Mutating a nanobody against an acyl-homoserine-lactone synthase

The target was an acyl-homoserine-lactone synthase from Sphingomonadaceae, a type of enzyme that makes bacterial quorum-sensing signals. The site took in a helical surface near its N-terminus and a long neighbouring loop that mixes hydrophobic and acidic residues.

Target sequence: MIHVIDTHMASANRPLLQSMFADRKRLFVDLFGWDVPVVDGRYEIDQFDNSHTVYLIVADDDGGHAASIRLFPSTQPHMLGTLFPHLCPLGVPVDDGTWESSRLCLPQRHGAERRRLLRNMLFTAMVDVAIERGIERYTGVIPDPFRKEVLAMGWQAEALGPAVRIPGGPIGAFLIHVGADTPERLRWTGVYPQAADQVSA

Starting nanobody: ELQLVESGGGLVQAGGSLTVSCAASGFTFSNYAMGWSRQAPGKERELVAAITGGGLPLYADTVKGRFTISRDNAKNTLYLQMNSLKPEDTAMYYCAKIEVSFFKAREYWGQGTQVTVSG

A model of the two together, with the target as the first chain:
Amino acid sequence: MIHVIDTHMASANRPLLQSMFADRKRLFVDLFGWDVPVVDGRYEIDQFDNSHTVYLIVADDDGGHAASIRLFPSTQPHMLGTLFPHLCPLGVPVDDGTWESSRLCLPQRHGAERRRLLRNMLFTAMVDVAIERGIERYTGVIPDPFRKEVLAMGWQAEALGPAVRIPGGPIGAFLIHVGADTPERLRWTGVYPQAADQVSA
Amino acid sequence: ELQLVESGGGLVQAGGSLTVSCAASGFTFSNYAMGWSRQAPGKERELVAAITGGGLPLYADTVKGRFTISRDNAKNTLYLQMNSLKPEDTAMYYCAKIEVSFFKAREYWGQGTQVTVSG
């Protein structure tokens, strides 16, 4: 089951969000070695976990966190604009219709096939949220090998600049345009689920 | 000119309660996770409670169920309600602004407020 959690829903979803922050710590700190704030050696958070943040969370059957991604408005101080503006030689995209994605969390406890399915569920939810809420574009900063995959998924997407080398490898920024045709574009690559009358294969 | 000013510390008997608070200025308070760190004599500073900008609290196991962190974004104020206090809670308590820079965490602290639990 996938949850879209705005700030006003945080109290009603406290256990789910806490399990997400624990999984973020296990992935980004324990596995990837990021030097980011950790509460009690257990929960990873940063300054972009605030009242403007929207979380997309896949919950497992027990109601715990299975996978998540974070969405954030470009009109507030955000990661690309404050930490990585040098990745965008032509300027950081900022407007009411542009949101940033970050913290894609696909815990290693899932097998590779399950992580791929969970990723596709999250990307589907990103598209659905964008259409519902009038979001026209998503940005993000990711490792360059993954950026190449994202740009190749069929949606209208582009690099915002060349990859830049940091400790851990090259990173780069992307821009994804979301419109009414985006679901069909992603169906061709298998990211977006087939329509019910086309699932009969 | 970021400022974090803690207050409300004092002497309290074991089993008692105390609220400490932090007045914040010089930044957009609601955009940041905030926390309470404590440092007892001879010990390292530890982040025992945090609250996201969206109001979600997180606690160390040693204080969970006894301490409540909260924030009032309209007043730029962070609170820690401490109940069922124990002598091991004796420490200097610091308000912390939690921020990530490019490759490492940045934390900003005030001058602290002393909490002493006599037992």
């Amino acid at each position: 089951m996938i949850h879209v959690i705005d700030t006003h829903m945080a109290s009603a979803n406290r256990p789910l969000l806490q399990s997400m922050f624990a999984d973020r710590k296990r992935l980004f700190v324990d596995l990837f070695g990021w030097d980011v704030p950790v509460v009690d050696g257990r929960y990873e958070i940063d300054q972009f976990d605030n009242s403007h943040t929207v979380y997309l969370i896949v919950a497992d059957d027990d109601g715990g966190h299975a996978a998540s991604i974070r969405l954030f408005p470009s009109t507030q101080p955000h990661m690309l604009g404050t930490l990585f503006p040098h990745l965008c030689p032509l300027g950081v995209p900022v407007d009411d219709g542009t949101w940033e994605s970050s913290r894609l969390c696909l815990p290693q406890r899932h097998g590779a096939e399950r992580r791929r399915l969970l990723r596709n569920m999250l990307f589907t939810a990103m598209v659905d949220v964008a259409i519902e809420r009038g979001i026209e574009r998503y940005t993000g900063v990711i490792p360059d090998p993954f950026r190449k995959e994202v740009l190749a998924m069929g949606w209208q997407a582009e690099a915002l600049g060349p990859a830049v080398r940091i400790p851990g490898g090259p990173i780069g920024a992307f821009l994804i345009h979301v419109g009414a045709d985006t679901p069909e574009r992603l169906r061709w690559t298998g990211v977006y689920p087939q329509a019910a009358d086309q699932v009969s294969a | 000119e970021l400022q974090l000013v803690e207050s409300g510390g004092g002497l309290v008997q074991a089993g008692g309660s105390l609220t400490v608070s932090c007045a914040a200025s010089g930044f957009t308070f609601s955009n940041y996770a905030m926390g309470w760190s404590r440092q007892a004599p001879g010990k390292e500073r530890e982040l025992v409670a945090a609250i996201t900008g969206g109001g979600l609290p997180l606690y160390a196991d040693t204080v969970k169920g006894r301490f409540t962190i909260s924030r009032d974004n309209a007043k730029n104020t962070l609170y820690l309600q401490m109940n069922s206090l124990k002598p091991e809670d004796t420490a200097m308590y610091y308000c912390a602004k939690i921020e990530v820079s490019f490759f490492k965490a940045r934390e900003y602290w005030g001058q602290g407020t002393q909490v002493t639990v006599s037992g």

Every structure and effect on binding here was computed, and none was measured. Residues are numbered sequentially along each chain, not by an antibody scheme. Each variant was made from the best design so far, called the template, and compared with it.

In the starting model, the nanobody's CDR2 laid Leu56 and Leu58 against the target helix that carries Phe21. Its CDR3 ran along target Asp35, Val36 and Pro37, CDR1 sat by target Gln47 and Asn50, and framework Asp61 formed a salt bridge with target Arg42.

The first variant changed Thr52 to Glu in CDR2 and was predicted to bind far worse. The threonine had rested against target Phe21 and Asp49, and the mutant could not be placed reliably. A longer, negatively charged side chain probably suited neither the aromatic ring nor the nearby carboxylate.

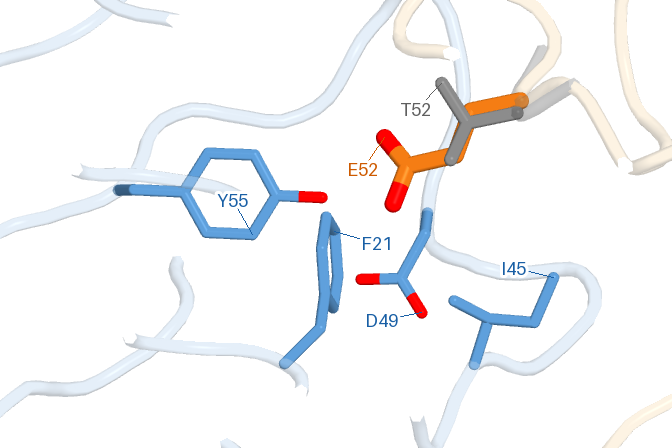
Thr52 to Glu overlaid on the template's pose, with the old side chain gray, the new one orange, and target Phe21, Ile45, Asp49 and Tyr55 blue. These views use one predicted model apiece and draw its polar contacts as dashes; the discussion ignores those that don't recur across predictions.

Gly54 to Asp, Leu56 to Phe and Phe103 to Ile together came out behind in the prediction. Gly54 had grazed target Asp49 and its neighbours, Leu56 had lain on the helix, and Phe103 had met target Ile166. No dependable pose emerged. Adding an acid near Asp49 may have hurt, but the three effects could not be separated.

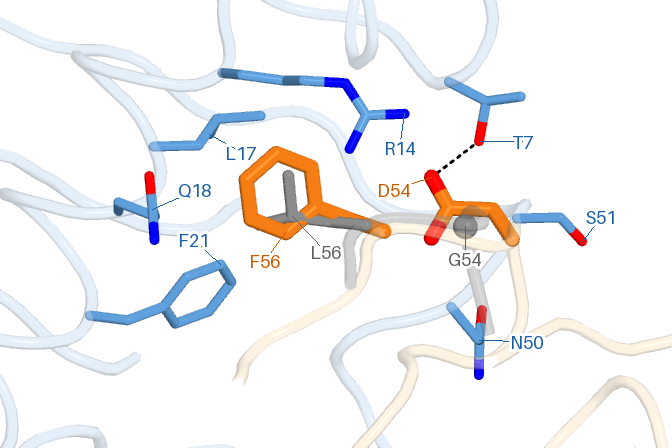
Leu56 to Phe and Gly54 to Asp, with target Arg14, Leu17, Phe21, Asn50 and Ser51.

With Asn31 to Asp, Gly54 to Ser and Phe102 to Leu, predicted binding was much weaker. Asn31 had hydrogen-bonded to target Asn50 and His52, and Phe102 had touched target Leu83. The new complex was too uncertain to read, so altered hydrogen bonding, crowding at the glycine and a smaller hydrophobic contact all remained possible causes.

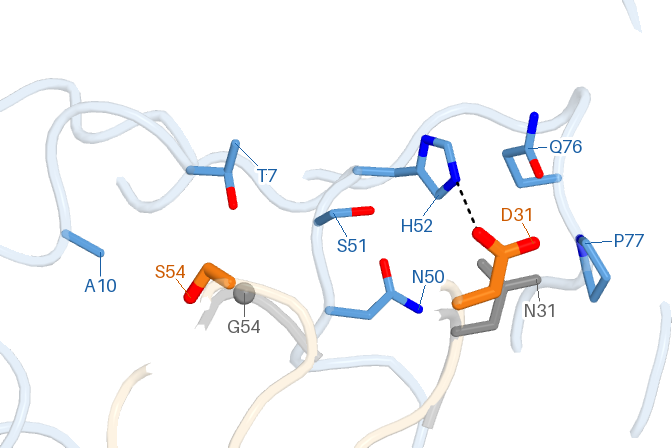
Asn31 to Asp and Gly54 to Ser, near target Asn50, Ser51 and His52.

A variant combining Tyr32 to Thr, Ala50 to Arg and Phe103 to Ile fell far behind in the prediction, with no convincing pose. It removed aromatic rings that had met target Gln47 and Ile166. It also put a long, charged side chain where alanine had just reached target Val39 and Ile45, plausibly a poor match for that nonpolar spot.

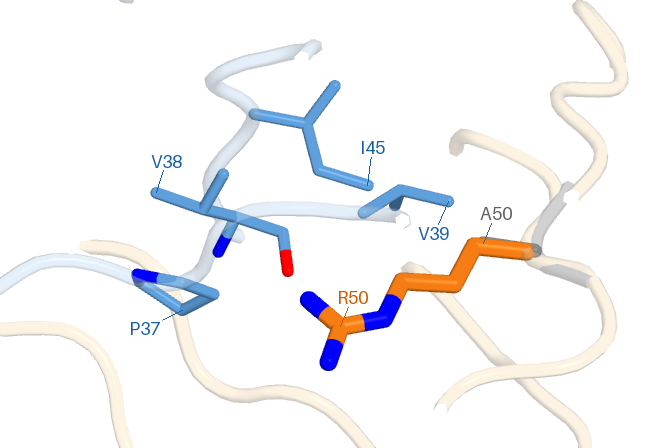
Ala50 to Arg overlaid on the template's pose, with target Pro37, Val38, Val39 and Ile45.

Leu58 to Tyr was predicted to be very harmful. The leucine had nestled among target Gln18, Phe21, Val39, Tyr43 and Ile45, where helix and loop meet. The mutant had no trustworthy placement, but the likely explanation was that this recess could not take a longer, rigid ring tipped with a hydroxyl.

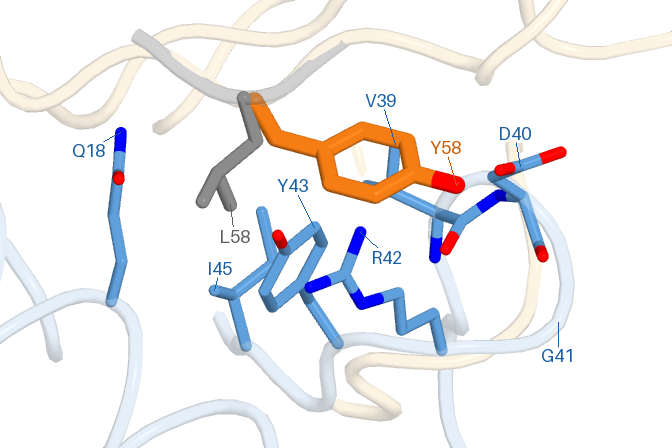
Leu58 to Tyr overlaid on the template's pose, among target Gln18, Val39, Tyr43 and Ile45.

Next came Ala33 to Gly, Leu56 to Ile and Lys104 to Arg, which made predicted binding much weaker and left the pose unresolved. Ala33 and Lys104 had only brushed the target loop, whereas Leu56 had sat on target Arg14, Leu17 and Phe21. Isoleucine branches closer to the backbone and may have fitted less well, or the glycine may have loosened CDR1.

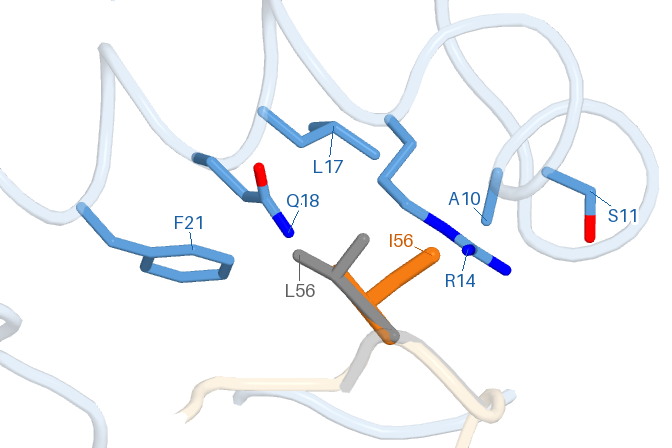
Leu56 to Ile overlaid on the template's pose, against target Arg14, Leu17, Gln18 and Phe21.

Pairing Gly54 to His with Lys104 to Glu gave a variant predicted to bind far worse. Its geometry was uncertain, though histidine could have crowded target Asp49 to Ser51, and glutamate could have repelled target Asp35. Every replacement of Gly54 had lost, but always alongside other mutations.

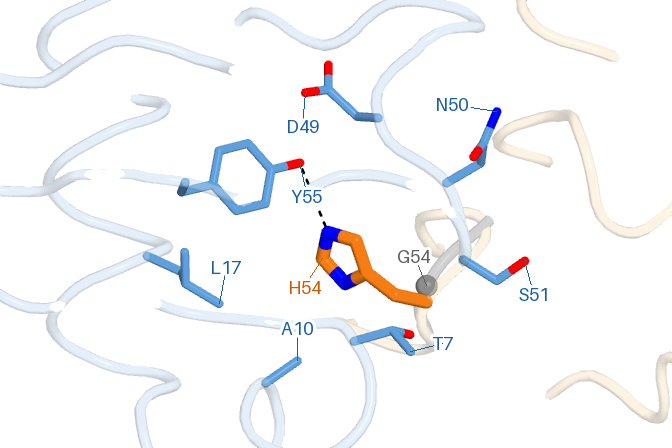
Gly54 to His, with target Thr7, Asp49, Asn50 and Ser51.

Gly53 to Gln, on its own, came out far behind in the prediction. The glycine had made a main-chain hydrogen bond with the backbone of target Asp49, and the mutant found no reliable arrangement. So close an approach between backbones probably left little room for a side chain.

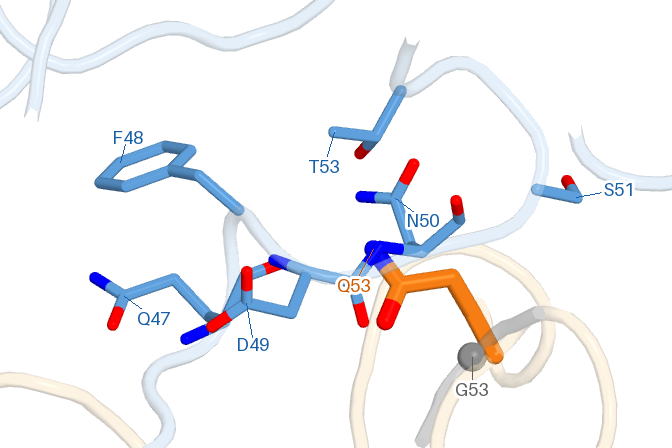
Gly53 to Gln overlaid on the template's pose, beside target Gln47, Phe48, Asp49 and Asn50.

Ile98 to Leu with Lys104 to Glu was predicted to be strongly harmful. Ile98 had contacted target Pro37 and Ile45, and without a credible pose the leucine's fit could not be judged. The charge reversal near target Asp35 had now appeared in two large losses, which made it suspect without isolating it.

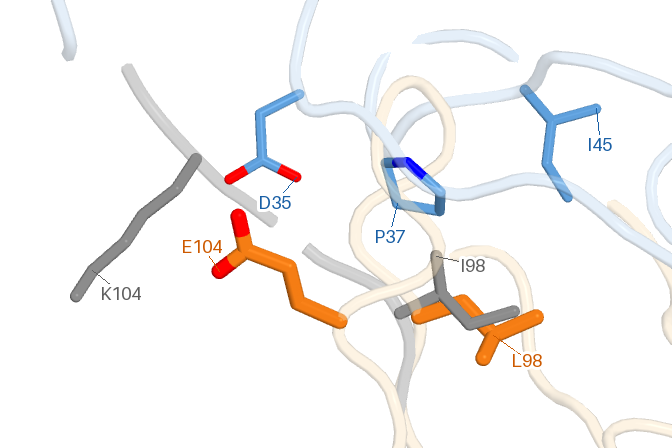
Ile98 to Leu and Lys104 to Glu overlaid on the template's pose, with target Asp35, Pro37 and Ile45.

Leu56 to Phe, this time alone, was predicted to bind better and became the template. The ring kept the leucine's contacts with target Arg14, Leu17 and Phe21 and added Ala10 and Gln18, while the nanobody's Val100 lost touch with target Pro37. Broader coverage of the helix probably explained the gain. The earlier loss involving this mutation therefore pointed to its companions, Gly54 to Asp or Phe103 to Ile.

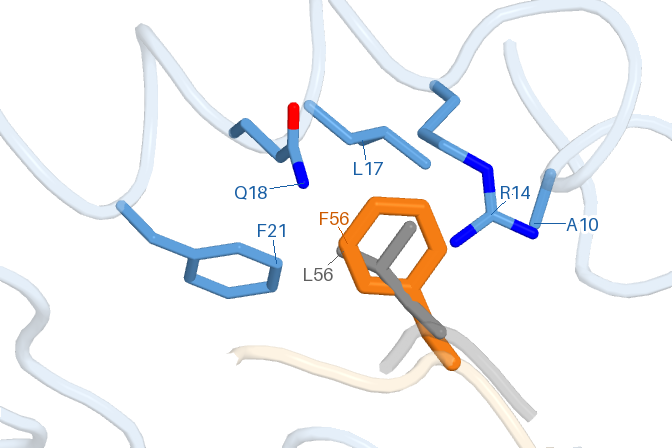
Leu56 to Phe, against target Ala10, Arg14, Leu17, Gln18 and Phe21.

At the adjacent position, Pro57 to Gly came out ahead in the prediction and was kept. Proline had leaned on target Arg14, whereas glycine hydrogen-bonded to it through the backbone, perhaps because the freer chain could turn toward it. The nanobody's Val100 regained target Pro37, although its Leu58 drew away from target Val39 and Ile45.

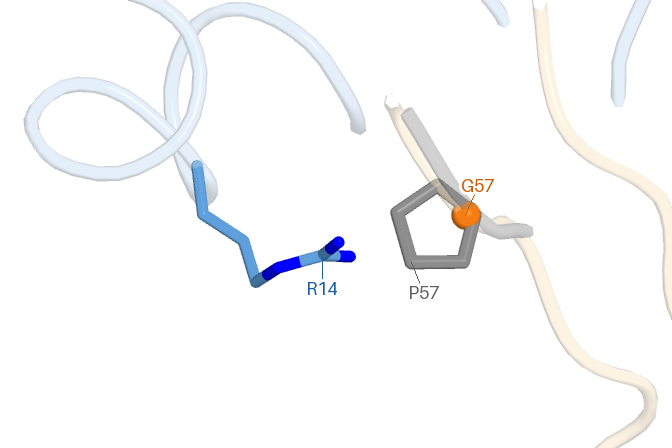
Pro57 to Gly, beside target Arg14.

Asn31 to Thr, Thr52 to Tyr and Lys104 to Tyr together weakened predicted binding greatly. The old residues had touched target Asn50, Asp49 and Asp35, respectively. The nanobody now took a different pose, with Tyr52 against target Leu90, Glu158, Leu160 and Leu175. Those contacts more likely reflected a disrupted original fit than a useful second site.

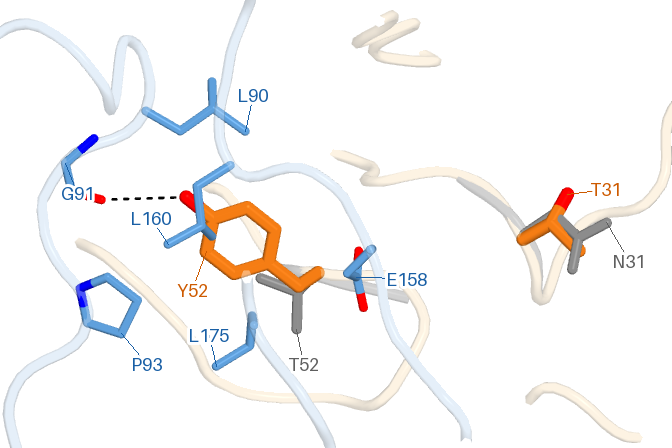
Thr52 to Tyr and Asn31 to Thr, with the template overlaid on the variant's pose near target Leu90, Gly91, Glu158, Leu160 and Leu175.

Tyr32 to Phe with Phe103 to Arg was predicted to be helpful, and both were carried forward. Phe32 met target Gln47 just as tyrosine had. Arg103 kept the contact with target Ile166, added Trp34 and formed a backbone-to-backbone hydrogen bond with Asp35. Arginine's long stem can lie against nonpolar groups, and its charge may have suited the acidic loop, though neither mutation was tested alone.

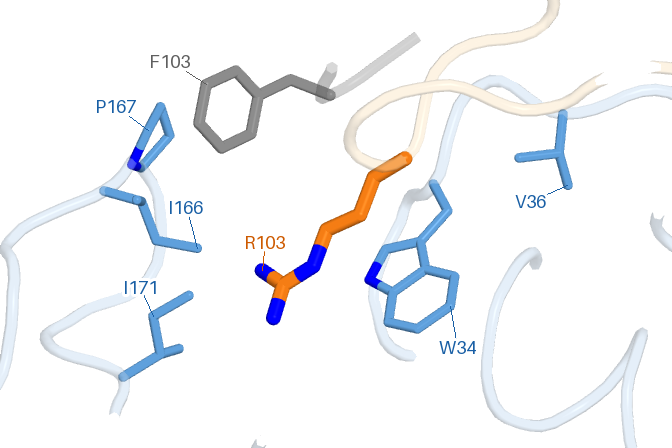
Phe103 to Arg, with target Trp34, Val36, Ile166 and Pro167.

Glu99 to Leu was predicted to bind far worse than this template. Glutamate had scarcely reached target Gln47 and leucine made fuller contact with it, so the contacts did not explain the loss.

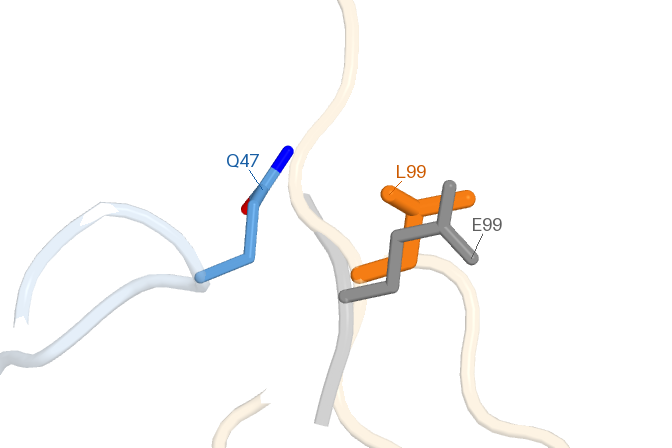
Glu99 to Leu, beside target Gln47.

Changing Arg103 to Met weakened predicted binding. Methionine preserved the contacts with target Trp34 and Ile166 and the backbone bond to Asp35, and it also reached Pro167. With no contact lost, the missing positive charge near the acidic loop was one possible cause.

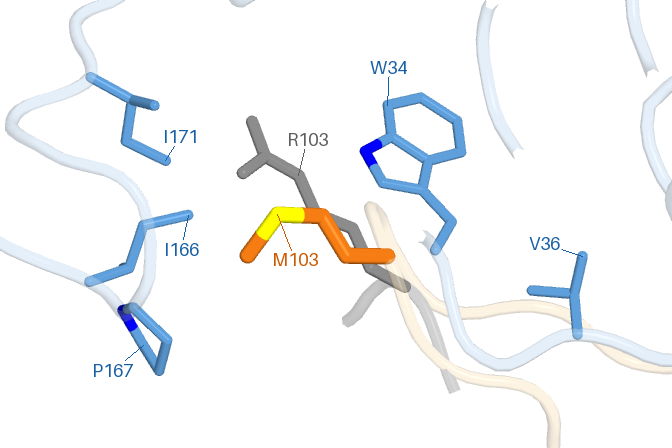
Arg103 to Met, with target Trp34, Val36, Ile166 and Pro167.

Glu99 to Leu, Phe102 to Gly and Arg103 to Met, made together, came out ahead in the prediction, and all three entered the template. Phe102 had covered target Phe84 and Ile166. Gly102 made no lasting contact, and Met103 took over that patch, leaving target Trp34 and Asp35. Leu99 lay against target Gln47, Val100 traded target Asp46 for Leu83, and Ala105 gained a hydrogen bond to target Asp35, while framework Leu47 lost one to target Asp40.

Two of these mutations had each lost alone, so their effect depended on context. Removing the ring at 102 plausibly gave CDR3 the room and flexibility to seat methionine on the hydrophobic patch, although the glycine was never tried by itself.

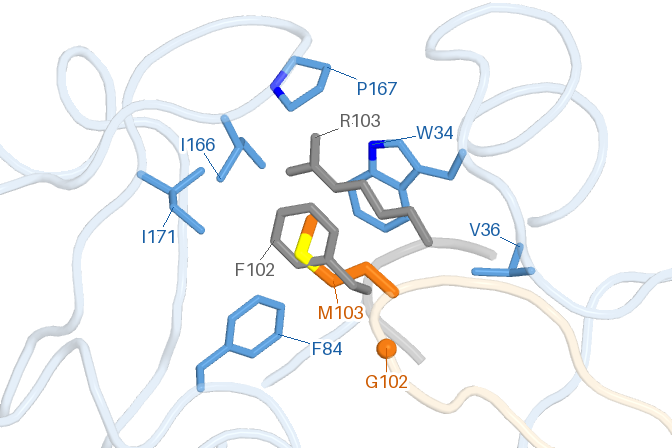
Arg103 to Met and Phe102 to Gly, with target Trp34, Phe84, Ile166 and Pro167.

Asn31 to Glu, Gly53 to Asn and Val100 to Phe were jointly predicted to be very harmful, and the complex could not be modelled with confidence. Gly53 had been bonded to the backbone of target Asp49, and Val100 had fitted among target Val36, Pro37 and Leu83. Extra bulk at either could have forced the chains apart, consistent with the earlier result at 53.

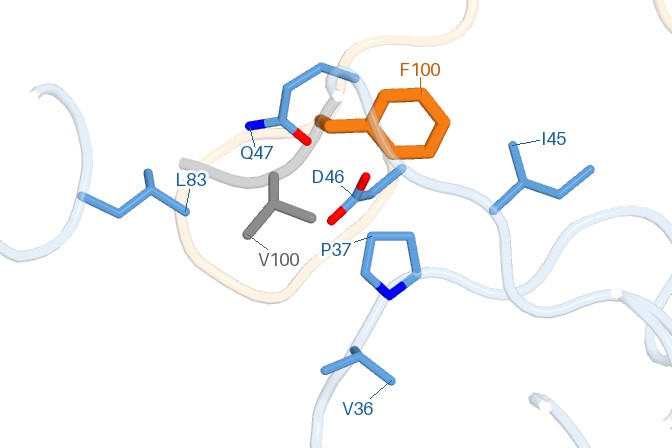
Val100 to Phe, among target Val36, Pro37, Gln47 and Leu83.

With Asn31 to Asp and Met103 to Asn, predicted binding was much weaker. Asp31 gained a backbone hydrogen bond to target Asn50, but Asn103 gave up target Phe84 and Ile166 and only skimmed Asp35. The nanobody's Ala50, Val100 and Lys104 also lost contacts, though its Phe56 reached target Ala10. A short polar residue abandoning the hydrophobic patch was a plausible cause, but Asp31 had appeared in another large loss and could not be cleared.

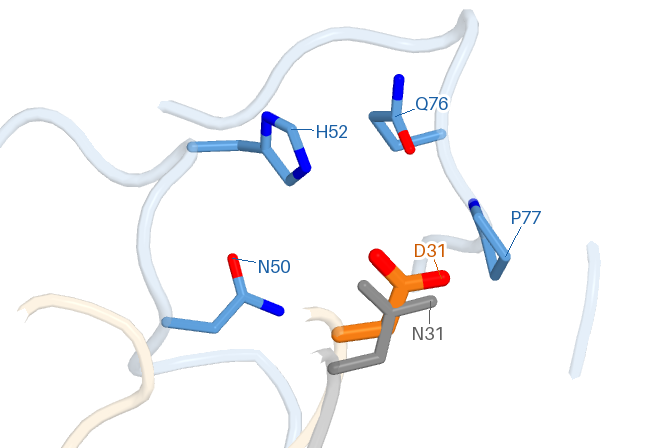
Asn31 to Asp, near target Asn50, His52, Gln76 and Pro77.

The best design overall carried Tyr32 to Phe, Leu56 to Phe, Pro57 to Gly, Glu99 to Leu, Phe102 to Gly and Phe103 to Met. It was predicted to bind far better than the start, and its interface was modelled with confidence.

Final nanobody: ELQLVESGGGLVQAGGSLTVSCAASGFTFSNFAMGWSRQAPGKERELVAAITGGGFGLYADTVKGRFTISRDNAKNTLYLQMNSLKPEDTAMYYCAKILVSGMKAREYWGQGTQVTVSG

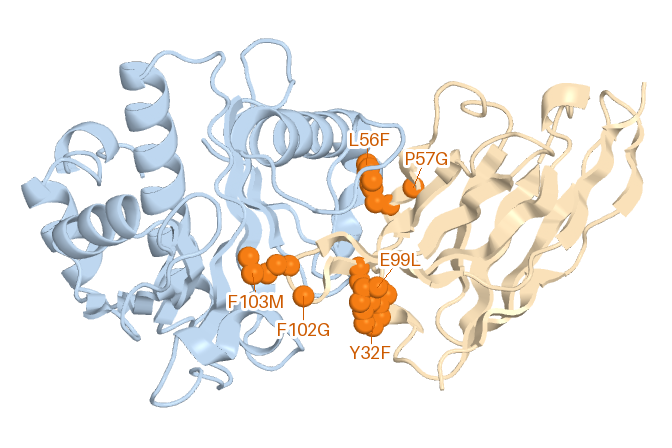
The whole final complex, with the target pale blue, the nanobody pale orange and the side chains that differ from the start as orange spheres.

On the target helix, the predictions favored a broad aromatic side chain at nanobody position 56, covering target Arg14, Leu17, Gln18 and Phe21, followed by a flexible glycine at 57 and leucine rather than tyrosine at 58. Near target Asp49 they favored the nanobody's small Thr52 and Gly53, and less certainly Gly54. The framework contacts of Leu47 with target Val39 and Asp61 with target Arg42 remained in the final model but were never tested by mutation.

In CDR3, the favored design kept aliphatic Ile98 and Val100 on target Pro37, bonded the backbone of Ala105 to target Asp35, and covered target Phe84 and Ile166 with a hydrophobic side chain. Met103 filled that role, but it and Leu99 were favored only as a set with Gly102. The predictions argued against bulk at nanobody positions 52 and 53 and, more tentatively, against new acids facing target Asp35 or Asp49 and a short polar residue at nanobody position 103.